Mutational analysis of an antibody Fv against Morganella Crl

The surface of the Morganella sigma factor-binding protein Crl that this antibody Fv covered was formed mainly by its N-terminal helical region and a nearby loop. Structures and effects on binding were all computed from models of the complex, and none was measured.

Target sequence: MSVLVSDYTRGKLLRCFTALGPYIREPQCQDGHYFFDCLAVCVNADAAPEKREFYGWWLILTPQEQGFVSEYRLGIFDKAGHWQENKLSRKETHDTVCKTLTTFHPRLRAVLCELGLTLTPSPETPPPVKLPE

Starting Fv: VH: DVQLQESGPSLVKPSQTLSLTCSVTGDSSRINLWSWIRKFPGNRLEYMGYVENDGDTYYNPSLKSRISITRDTSKNQYYLDLNSVTTEDTATYYCANGAVQYWGQGTLVTVSA VL: DIVLTQSPATLSVTPGNSVSLSCRASQSVDRFLHWYQQKSHESPRLLIKFANELESGIPSRFSGSGSGTDFTLSINSVETEDFGMYFCQQSNQEQLTFGGGTKLEIK

Folding the sequences together gives this model.
């Protein structure tokens, strides 16, 4: 079944994505693009709450005619509330963060498949880990 | 191309259930959401809700206690049931796809004693 | 619900002149705003999708602009076949809403 992304309202897609968990960031979902993130590991748990930073990932879904292109990036969510791209060179941190991503991705694919929409990795931004099929 | 056509009674009495059928012909393989919309006298349009191919639904909150939208995949049809109608439900009823790109011809339903 | 307010309610124009129709949303609808034409005894016909994308088969004298809360449908050099009702519709929310319409009539 070939369904057009334009056949769905923004609200319908947001509701479907919200069901995946607390990943979707609605205010940053504009112009048919959808933004998700995951704050997976605290950088320094001893820091005051307002100074805490997190290792994690974010995802931008870019609309295509029949689905989305996914672009995942790893990084640090800083104390100012902004993502900073970072490859996370420490193996333990990298593997922990990537586990959350590889757990999430099949669930996203399933939601889009149920809607009749495709999900294609970005050719310009390779995923930071092999995505489960 | 897809064609949508409404059918059902043109006159319904108050307190009864308004039941309409949308018959779908042509290539509907690209359509997942099946909607109902109505146009009141005075040209006000109201979105009523949809049913998905898998049976999941969305209903306008103002109608949620009275509305049911269902489909029969074997007949290529979907249905509107609106319970407990009043004269305020008099309108032209349209079926449409989820993108609201293809509209049926519309059917006037009058609610009158 | 997002309220869409169209103005003017009626617009009288001599064929050949250009017009602009306004749609204002009570809250942002991003670019998820669409324009329809409906002539007497006909179903609505999609003209513009996503604020500014011309639907296939619609004459290029129709154009759309805007984002967020303020949107405009423009008709350059109105033709006699263009007279009728024009509605805006938002698909930002799952509860779709329509504007009250602008009647375009011959002056």
């Amino acid at each position: 079944m070939s369904v057009l992304v334009s056949d769905y309202t923004r609200g319908k897609l947001l509701r479907c994505f919200t069901a995946l968990g607390p990943y979707i960031r609605e205010p940053q979902c504009q112009d048919g693009h959808y933004f998700f993130d995951c704050l997976a590991v605290c950088v320094n748990a001893d820091a005051a709450p307002e100074k805490r930073e997190f290792y994690g990932w974010w995802l931008i879904l870019t609309p295509q005619e029949q689905g989305f292109v996914s672009e995942y990036r790893l990084g640090i969510f800083d104390k100012a509330g902004h993502w900073q791209e970072n490859k996370l060179s420490r193996k333990e941190t990298h593997d922990t963060v990537c586990k959350t991503l590889t757990t999430f991705h099949p669930r996203l694919r399933a939601v889009l498949c149920e809607l009749g929409l495709t999900l294609t990795p970005s050719p310009e931004t390779p995923p930071p880990v092999k995505l489960p099929e | 191309d897809v064609q949508l056509q409404e059918s059902g009674p043109s006159l319904v009495k108050p307190s009864q259930t308004l039941s309409l059928t949308c018959s779908v012909t042509g290539d509907s393989s690209r359509i997942n959401l099946w909607s109902w919309i109505r146009k009141f006298p005075g040209n006000r349009l109201e979105y009523m809700g949809y049913v998905e191919n898998d049976g999941d639904t969305y209903y306008n909150p103002s109608l949620k206690s009275r509305i049911s939208i269902t489909r029969d995949t074997s007949k290529n049809q979907y249905y509107l049931d609106l319970n407990s109608v009043t004269t305020e439900d008099t309108a032209t009823y349209y079926c449409a796809n989820g993108a609201v790109q293809y509209w049926g011809q519309g059917t006037l339903v009058t609610v009158s004693a | 619900d997002i309220v869409l307010t169209q103005s003017p309610a009626t617009l009288s124009v001599t064929p050949g002149n250009s017009v602009s129709l306004s749609c204002r949303a009570s809250q942002s609808v991003d670019r998820f705003l669409h324009w329809y034409q409906q002539k007497s005894h006909e179903s609505p016909r999609l003209l513009i999708k996503f604020a500014n994308e011309l639907e296939s088969g619609i004459p290029s004298r129709f154009s759309g602009s805007g984002s967020g809360t303020d949107f405009t449908l423009s008709i350059n050099s109105v033709e006699t076949e263009d007279f009728g009702m024009y509605f805006c519709q938002q698909s930002n929310q799952e509860q779709l809403t329509f504007g009250g319409g602008t009647k375009l009539e011959i002056k």

Binder residues carry the prefix HC (heavy chain) or LC (light chain), unprefixed residues belong to Crl, and numbering is sequential along each chain. At the outset, the HC loops met Leu4, Asp7, Tyr8, Lys12 and Arg15, while the LC loops met Ser6, Thr9 to Lys12, Arg15, Gln30 and Asp31. Each round was made from, and compared with, the best design so far, termed the parent sequence.

Round 1. LC F32N and LC L96N together were predicted to destabilize the complex severely. In the parent sequence, LC Phe32 of CDR-L1 lay against Arg10 and LC Leu96 of CDR-L3 against Thr9. With asparagine at both sites, the Fv could not be placed reliably on Crl. Lost nonpolar packing was a plausible cause, although the two mutations could not be separated, and neither was kept.

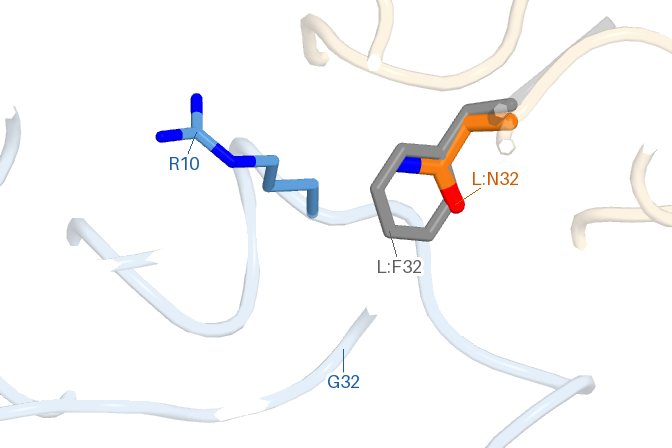
LC F32N beside Arg10 and Gly32, with the old side chain in gray, the new one in orange and Crl residues in blue. Only one of the repeated predictions is pictured each time, with dashes for its possible hydrogen bonds; the text counts only contacts that most of the models share.

Round 2. With LC F32Y and LC N92Y, the modelled interaction became stronger. LC Tyr32 rested on Arg10 as the phenylalanine had. LC Tyr92 in CDR-L3 kept the asparagine's backbone hydrogen bond to Gly11 and added packing and a hydrogen bond to Arg10. Tyrosine offers arginine both a flat ring and a polar hydroxyl, which may explain the gain. Elsewhere, HC Asp56 formed salt bridges with Lys12 and Arg15, and HC Arg30 left Leu4. Both mutations entered the parent sequence.

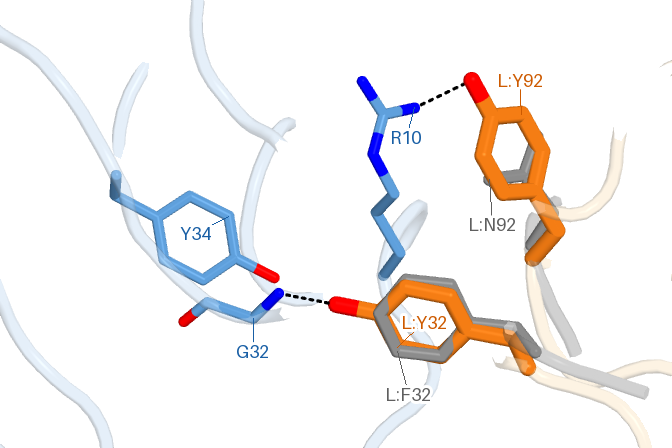
LC N92Y and LC F32Y with Arg10, Gly32 and Tyr34.

Round 3. HC A99F with HC Q101S made the modelled interaction much weaker. In CDR-H3, HC Ala99 had shared a backbone hydrogen bond with Asp7, which HC Gln101 only grazed. The variant had no dependable binding mode. Where two backbones approach so closely there may be no room for a phenyl ring, though the serine could also have contributed.

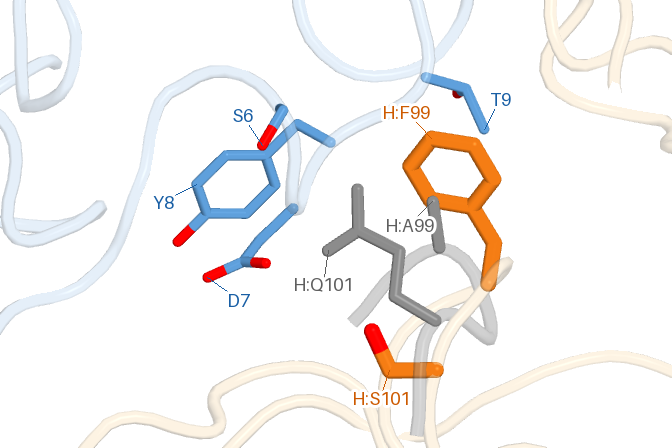
HC A99F and HC Q101S with Ser6, Asp7, Tyr8 and Thr9.

Round 4. HC N32V was predicted to destabilize the complex. This CDR-H1 asparagine had hydrogen bonded to Tyr8, whereas valine could only pack against Val3, Asp7 and Tyr8. HC Arg30 regained Leu4, but HC Tyr50 lost its packing on Lys12, LC Ser91 its packing on Thr9, and LC Tyr92 its backbone bond to Gly11. The new nonpolar contact apparently did not repay these losses, and the asparagine stayed.

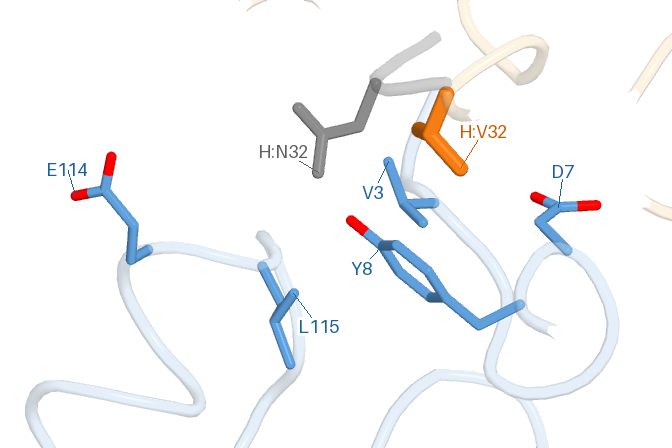
HC N32V among Val3, Asp7, Tyr8, Glu114 and Leu115.

Round 5. A large predicted destabilization followed from LC L96F alone. Leucine had sat against Thr9, and with phenylalanine the modelling found no convincing placement for the Fv. Since both side chains are hydrophobic, the site probably depended on size and shape, with the rigid ring a poor fit.

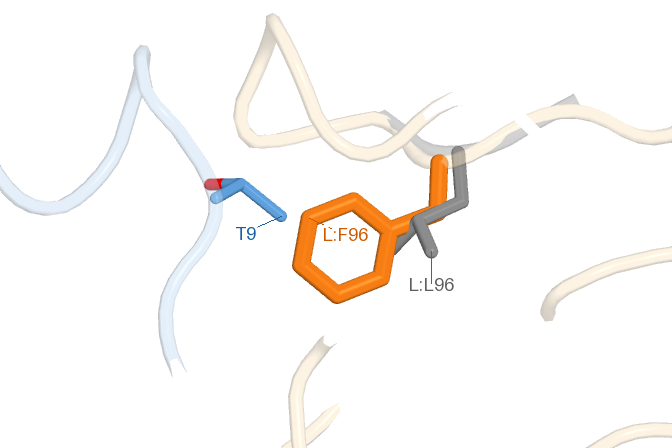
LC L96F near Thr9, with the variant laid onto the earlier design's pose.

Round 6. HC Y50Q greatly weakened the modelled interaction. The CDR-H2 tyrosine had hydrogen bonded to Lys12 and Arg15 while lying against Lys12, and glutamine held no consistent contact with Crl. Although glutamine can form hydrogen bonds, it presumably lacked the reach and rigid surface that this basic patch required.

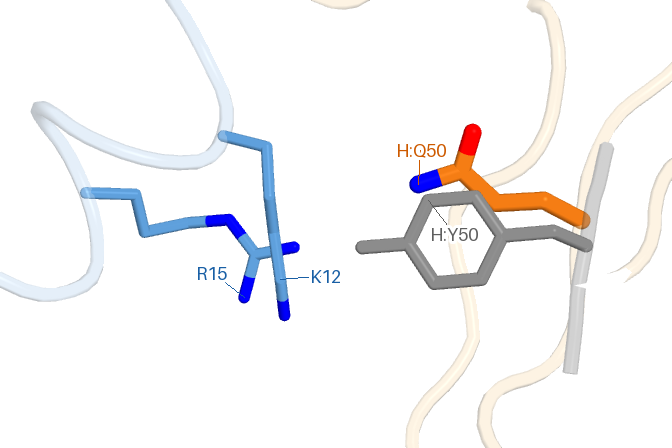
HC Y50Q with Lys12 and Arg15.

Round 7. HC Y102I was predicted to stabilize the complex. The tyrosine, at the end of CDR-H3, had leaned on Met1, while isoleucine made no persistent contact with the target. The contacts therefore did not explain the improvement. The mutation was carried forward with the two LC tyrosines.

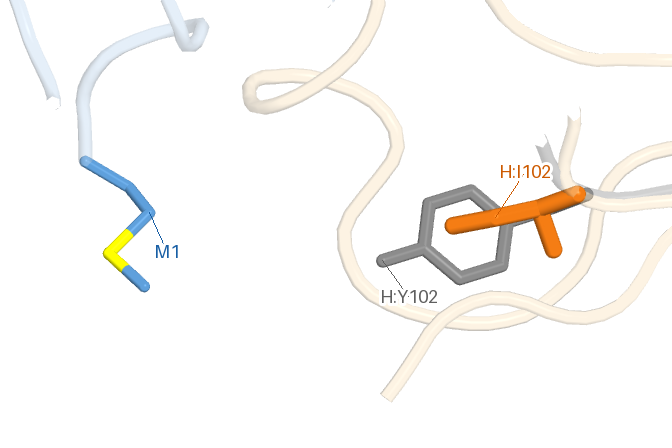
HC Y102I near Met1.

Round 8. The modelled interaction became much weaker with LC E94D. The CDR-L3 glutamate had packed along Gly11 and Lys12 and formed a salt bridge with Arg15. Aspartate kept the bridge and hydrogen bonded to Thr9, but gave up the packing. HC Tyr50 also lost its hold on Lys12, while HC Asn32 gained packing on Tyr8. Charge alone seemed insufficient here, and the longer glutamate was retained.

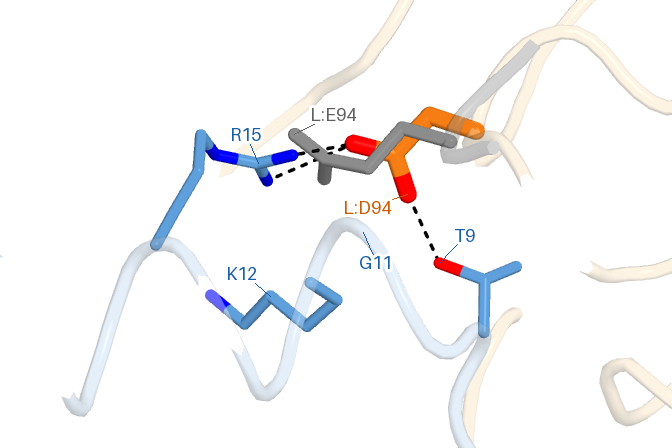
LC E94D with Thr9, Gly11, Lys12 and Arg15.

Round 9. HC D56I weakened the modelled interaction. The aspartate in CDR-H2 had paired with both Lys12 and Arg15, whereas isoleucine found no lasting partner. HC Tyr50 again parted from Lys12, and HC Arg30 lost its contact with Met1. Removing a negative charge from beside two basic residues was the likely cost.

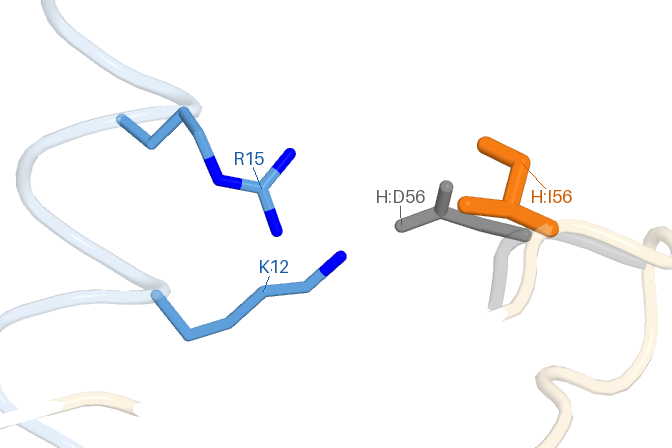
HC D56I with Lys12 and Arg15.

Round 10. Combining HC N32V with LC Y32F was predicted to destabilize the complex markedly. Valine exchanged the Tyr8 hydrogen bond for packing on Val3 and Tyr8, and LC Phe32 stayed against Arg10. HC Tyr50 lost Lys12, and LC Arg31 its packing on Asp31. New contacts from HC Arg30 to Leu4 and Asp7, and packing of LC Glu94 on Arg15, did not compensate. Round 4 made the valine a likely contributor, although the penalty here was larger.

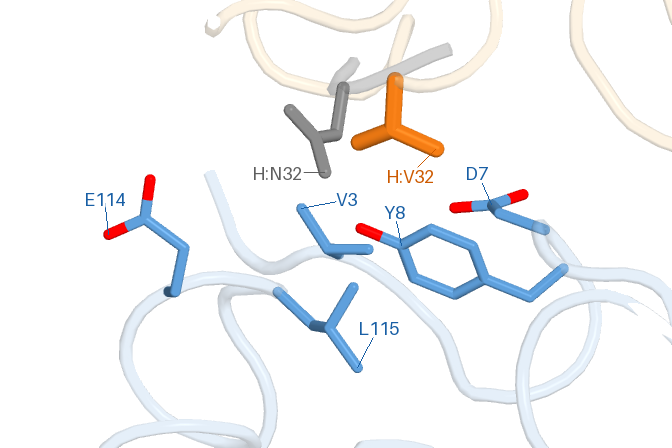
HC N32V with Val3, Asp7, Tyr8, Glu114 and Leu115.

Round 11. HC S29A left the modelled interaction essentially unchanged. The CDR-H1 serine had only brushed Met1 and Val3, and alanine still brushed Val3, so the hydroxyl seemed dispensable at this edge of the interface. A hydrogen bond appeared between LC Tyr32 and Tyr34 without evident benefit, and the parent sequence stood.

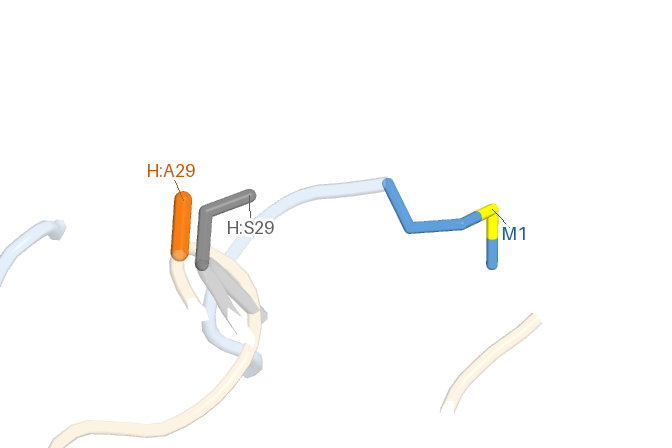
HC S29A near Met1.

Round 12. HC L33F and LC S91H together produced a much weaker modelled interaction. Both larger residues kept the existing contacts, HC Phe33 with Tyr8 and LC His91 with Thr9 and the Arg10 backbone. The differences lay elsewhere: HC Tyr50 lost Lys12, LC Arg31 lost its packing on Asp31, and HC Arg30 gained a salt bridge with Asp7. Added bulk at either site may have shifted the Fv on its target.

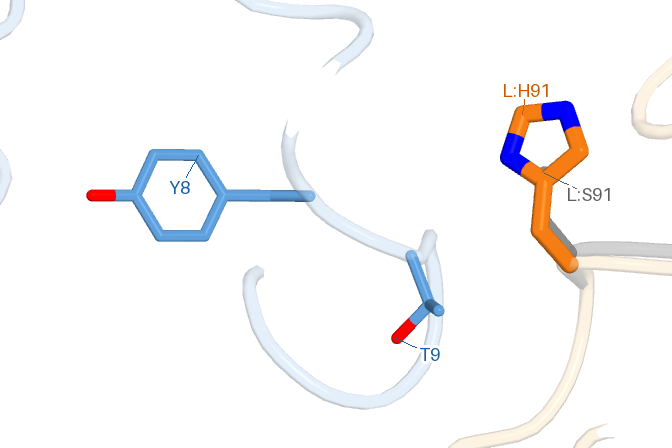
LC S91H with Tyr8 and Thr9.

Round 13. HC D56T with LC R31Y was predicted to destabilize the complex substantially. HC Asp56 had formed salt bridges with Lys12 and Arg15, and LC Arg31 in CDR-L1 had both packed against and paired with Asp31. No trustworthy arrangement emerged for the variant. Removing complementary charges from two parts of the interface probably accounted for this, though the share of each was unknown.

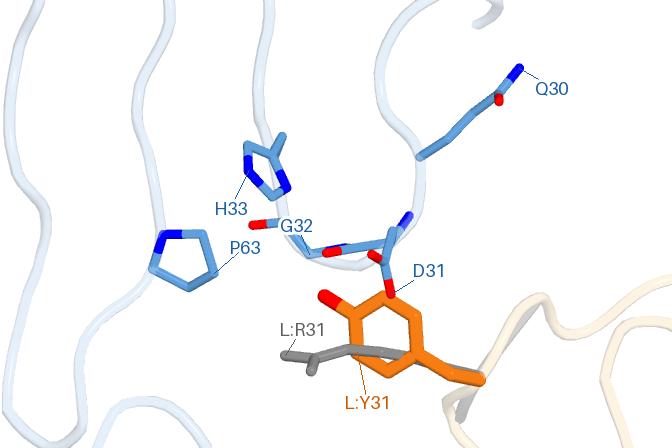
LC R31Y near Gln30, Asp31, Gly32, His33 and Pro63, with the variant laid onto the earlier design's pose.

Round 14. Predicted stability was about the same after HC R30M and LC S91A. The CDR-H1 arginine had rested on Met1, and methionine only skimmed Met1, Ser2, Val3 and Asp7. LC Ala91 preserved the Thr9 packing and the backbone bond to Arg10, which needs no side-chain hydroxyl. HC Ala99 gained packing on Asp7 and LC Tyr32 a hydrogen bond to Tyr34, but neither mutation was adopted.

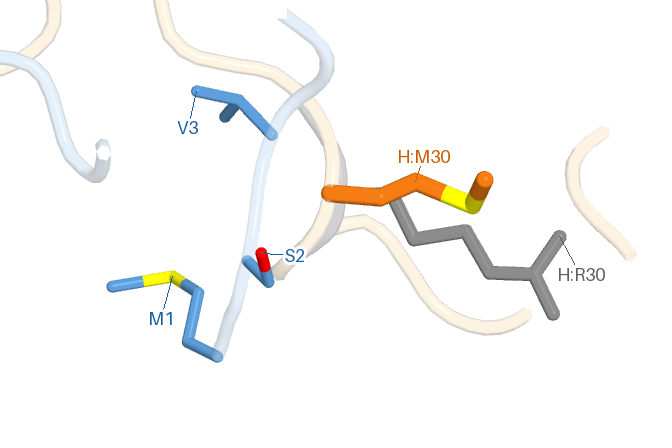
HC R30M with Met1, Ser2 and Val3.

Round 15. LC Y32F on its own made no appreciable difference to the modelled interaction. Phenylalanine still lay against Arg10 and also met Gly32, suggesting that the ring mattered more than the hydroxyl. This reversion pointed to LC N92Y as the main source of the gain in round 2. LC Tyr32 remained in the parent sequence.

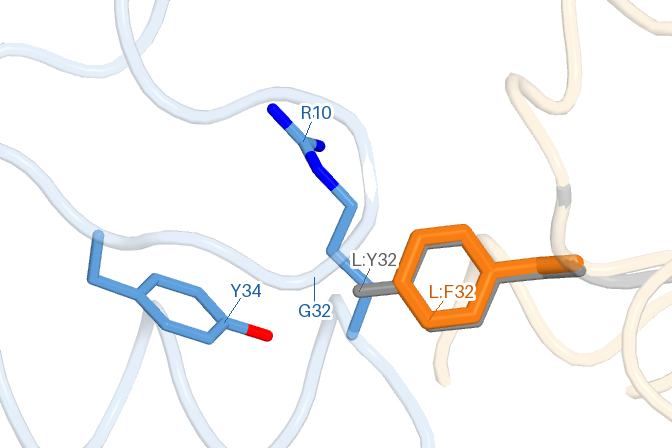
LC Y32F with Arg10, Gly32 and Tyr34.

Round 16. The modelled interaction grew weaker with HC R30D and LC Q93R. Where HC Arg30 had packed on Met1, aspartate packed on Met1 and Ser2 and hydrogen bonded to their backbone. LC Gln93 had marginal contact with Thr9, as did the arginine with Thr9 and Gly11. These contacts did not account for the decline, although an added positive charge near a basic stretch of Crl may have been unfavorable.

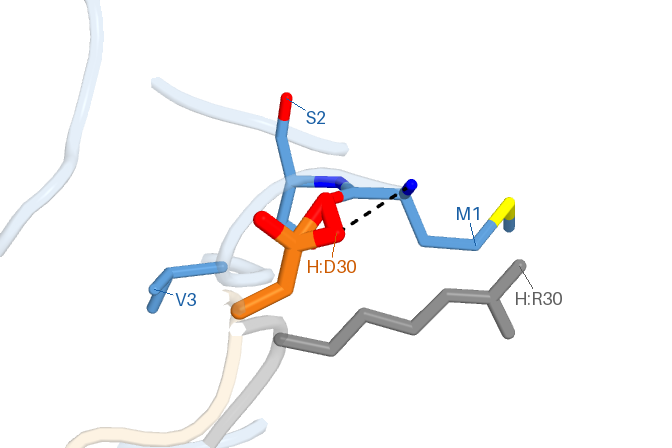
HC R30D with Met1, Ser2 and Val3.

Round 17. HC N97Y and LC E94L were jointly predicted to destabilize the complex sharply. HC Asn97 in CDR-H3 had scarcely reached Asp7, whereas LC Glu94 had engaged Gly11, Lys12 and Arg15. The variant could not be positioned with confidence. Leucine cannot form the Arg15 salt bridge, and round 8 had shown this site to be sensitive, but the bulky tyrosine could not be excluded as a cause.

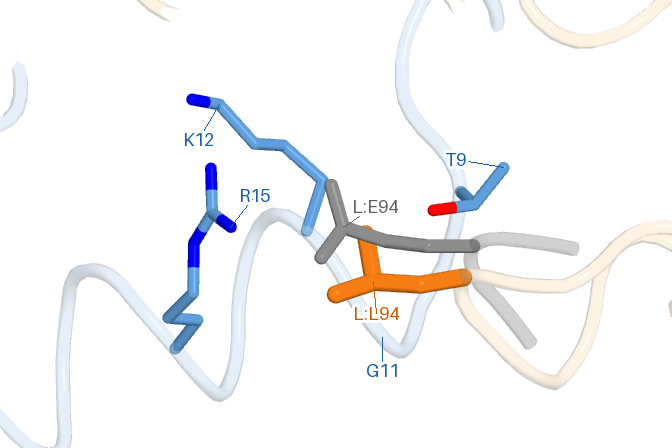
LC E94L with Thr9, Gly11, Lys12 and Arg15.

The best design overall was that of round 7, carrying LC F32Y, LC N92Y and HC Y102I. Its modelled interaction was much stronger than that of the starting Fv, and its interface was predicted with confidence.

Final Fv: VH: DVQLQESGPSLVKPSQTLSLTCSVTGDSSRINLWSWIRKFPGNRLEYMGYVENDGDTYYNPSLKSRISITRDTSKNQYYLDLNSVTTEDTATYYCANGAVQIWGQGTLVTVSA VL: DIVLTQSPATLSVTPGNSVSLSCRASQSVDRYLHWYQQKSHESPRLLIKFANELESGIPSRFSGSGSGTDFTLSINSVETEDFGMYFCQQSYQEQLTFGGGTKLEIK

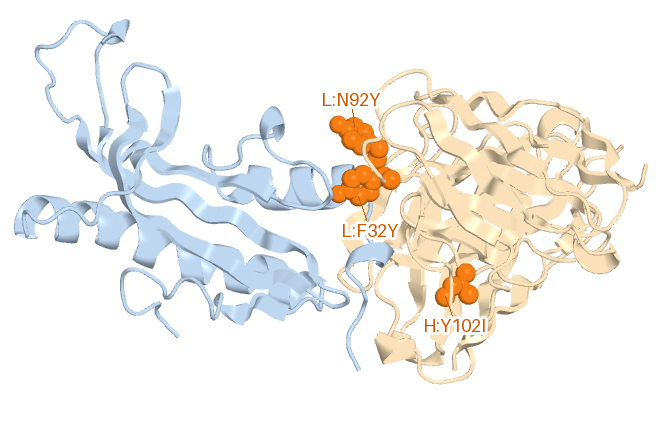
The final complex, with Crl in pale blue, the Fv in pale orange and the side chains that differ from the start as orange spheres.

Taken together, the predictions favored a binder built around the basic residues of Crl. Arg10 was best served by tyrosine at LC 92 and an aromatic ring, tyrosine or phenylalanine, at LC 32. Lys12 and Arg15 called for tyrosine at HC 50, aspartate at HC 56 and the full length of glutamate at LC 94, with the untested HC Glu52 also pairing with Lys12. Loss of contact between HC Tyr50 and Lys12 recurred in variants predicted to be weaker. Around this core, the models favored a hydrogen-bonding asparagine at HC 32 for Tyr8 and leucine at LC 96 for Thr9. Paired mutations suggested, less firmly, keeping arginine at LC 31 opposite Asp31 and small residues at HC 99 and LC 91, where the backbones meet.

The edge facing Met1 was more permissive, tolerating alanine at HC 29 and methionine at HC 30 and preferring isoleucine to tyrosine at HC 102. The predictions argued against removing or shortening the acidic side chains facing Lys12 and Arg15, trading hydrogen bonds for nonpolar contact, and adding bulky rings along Asp7 to Thr9.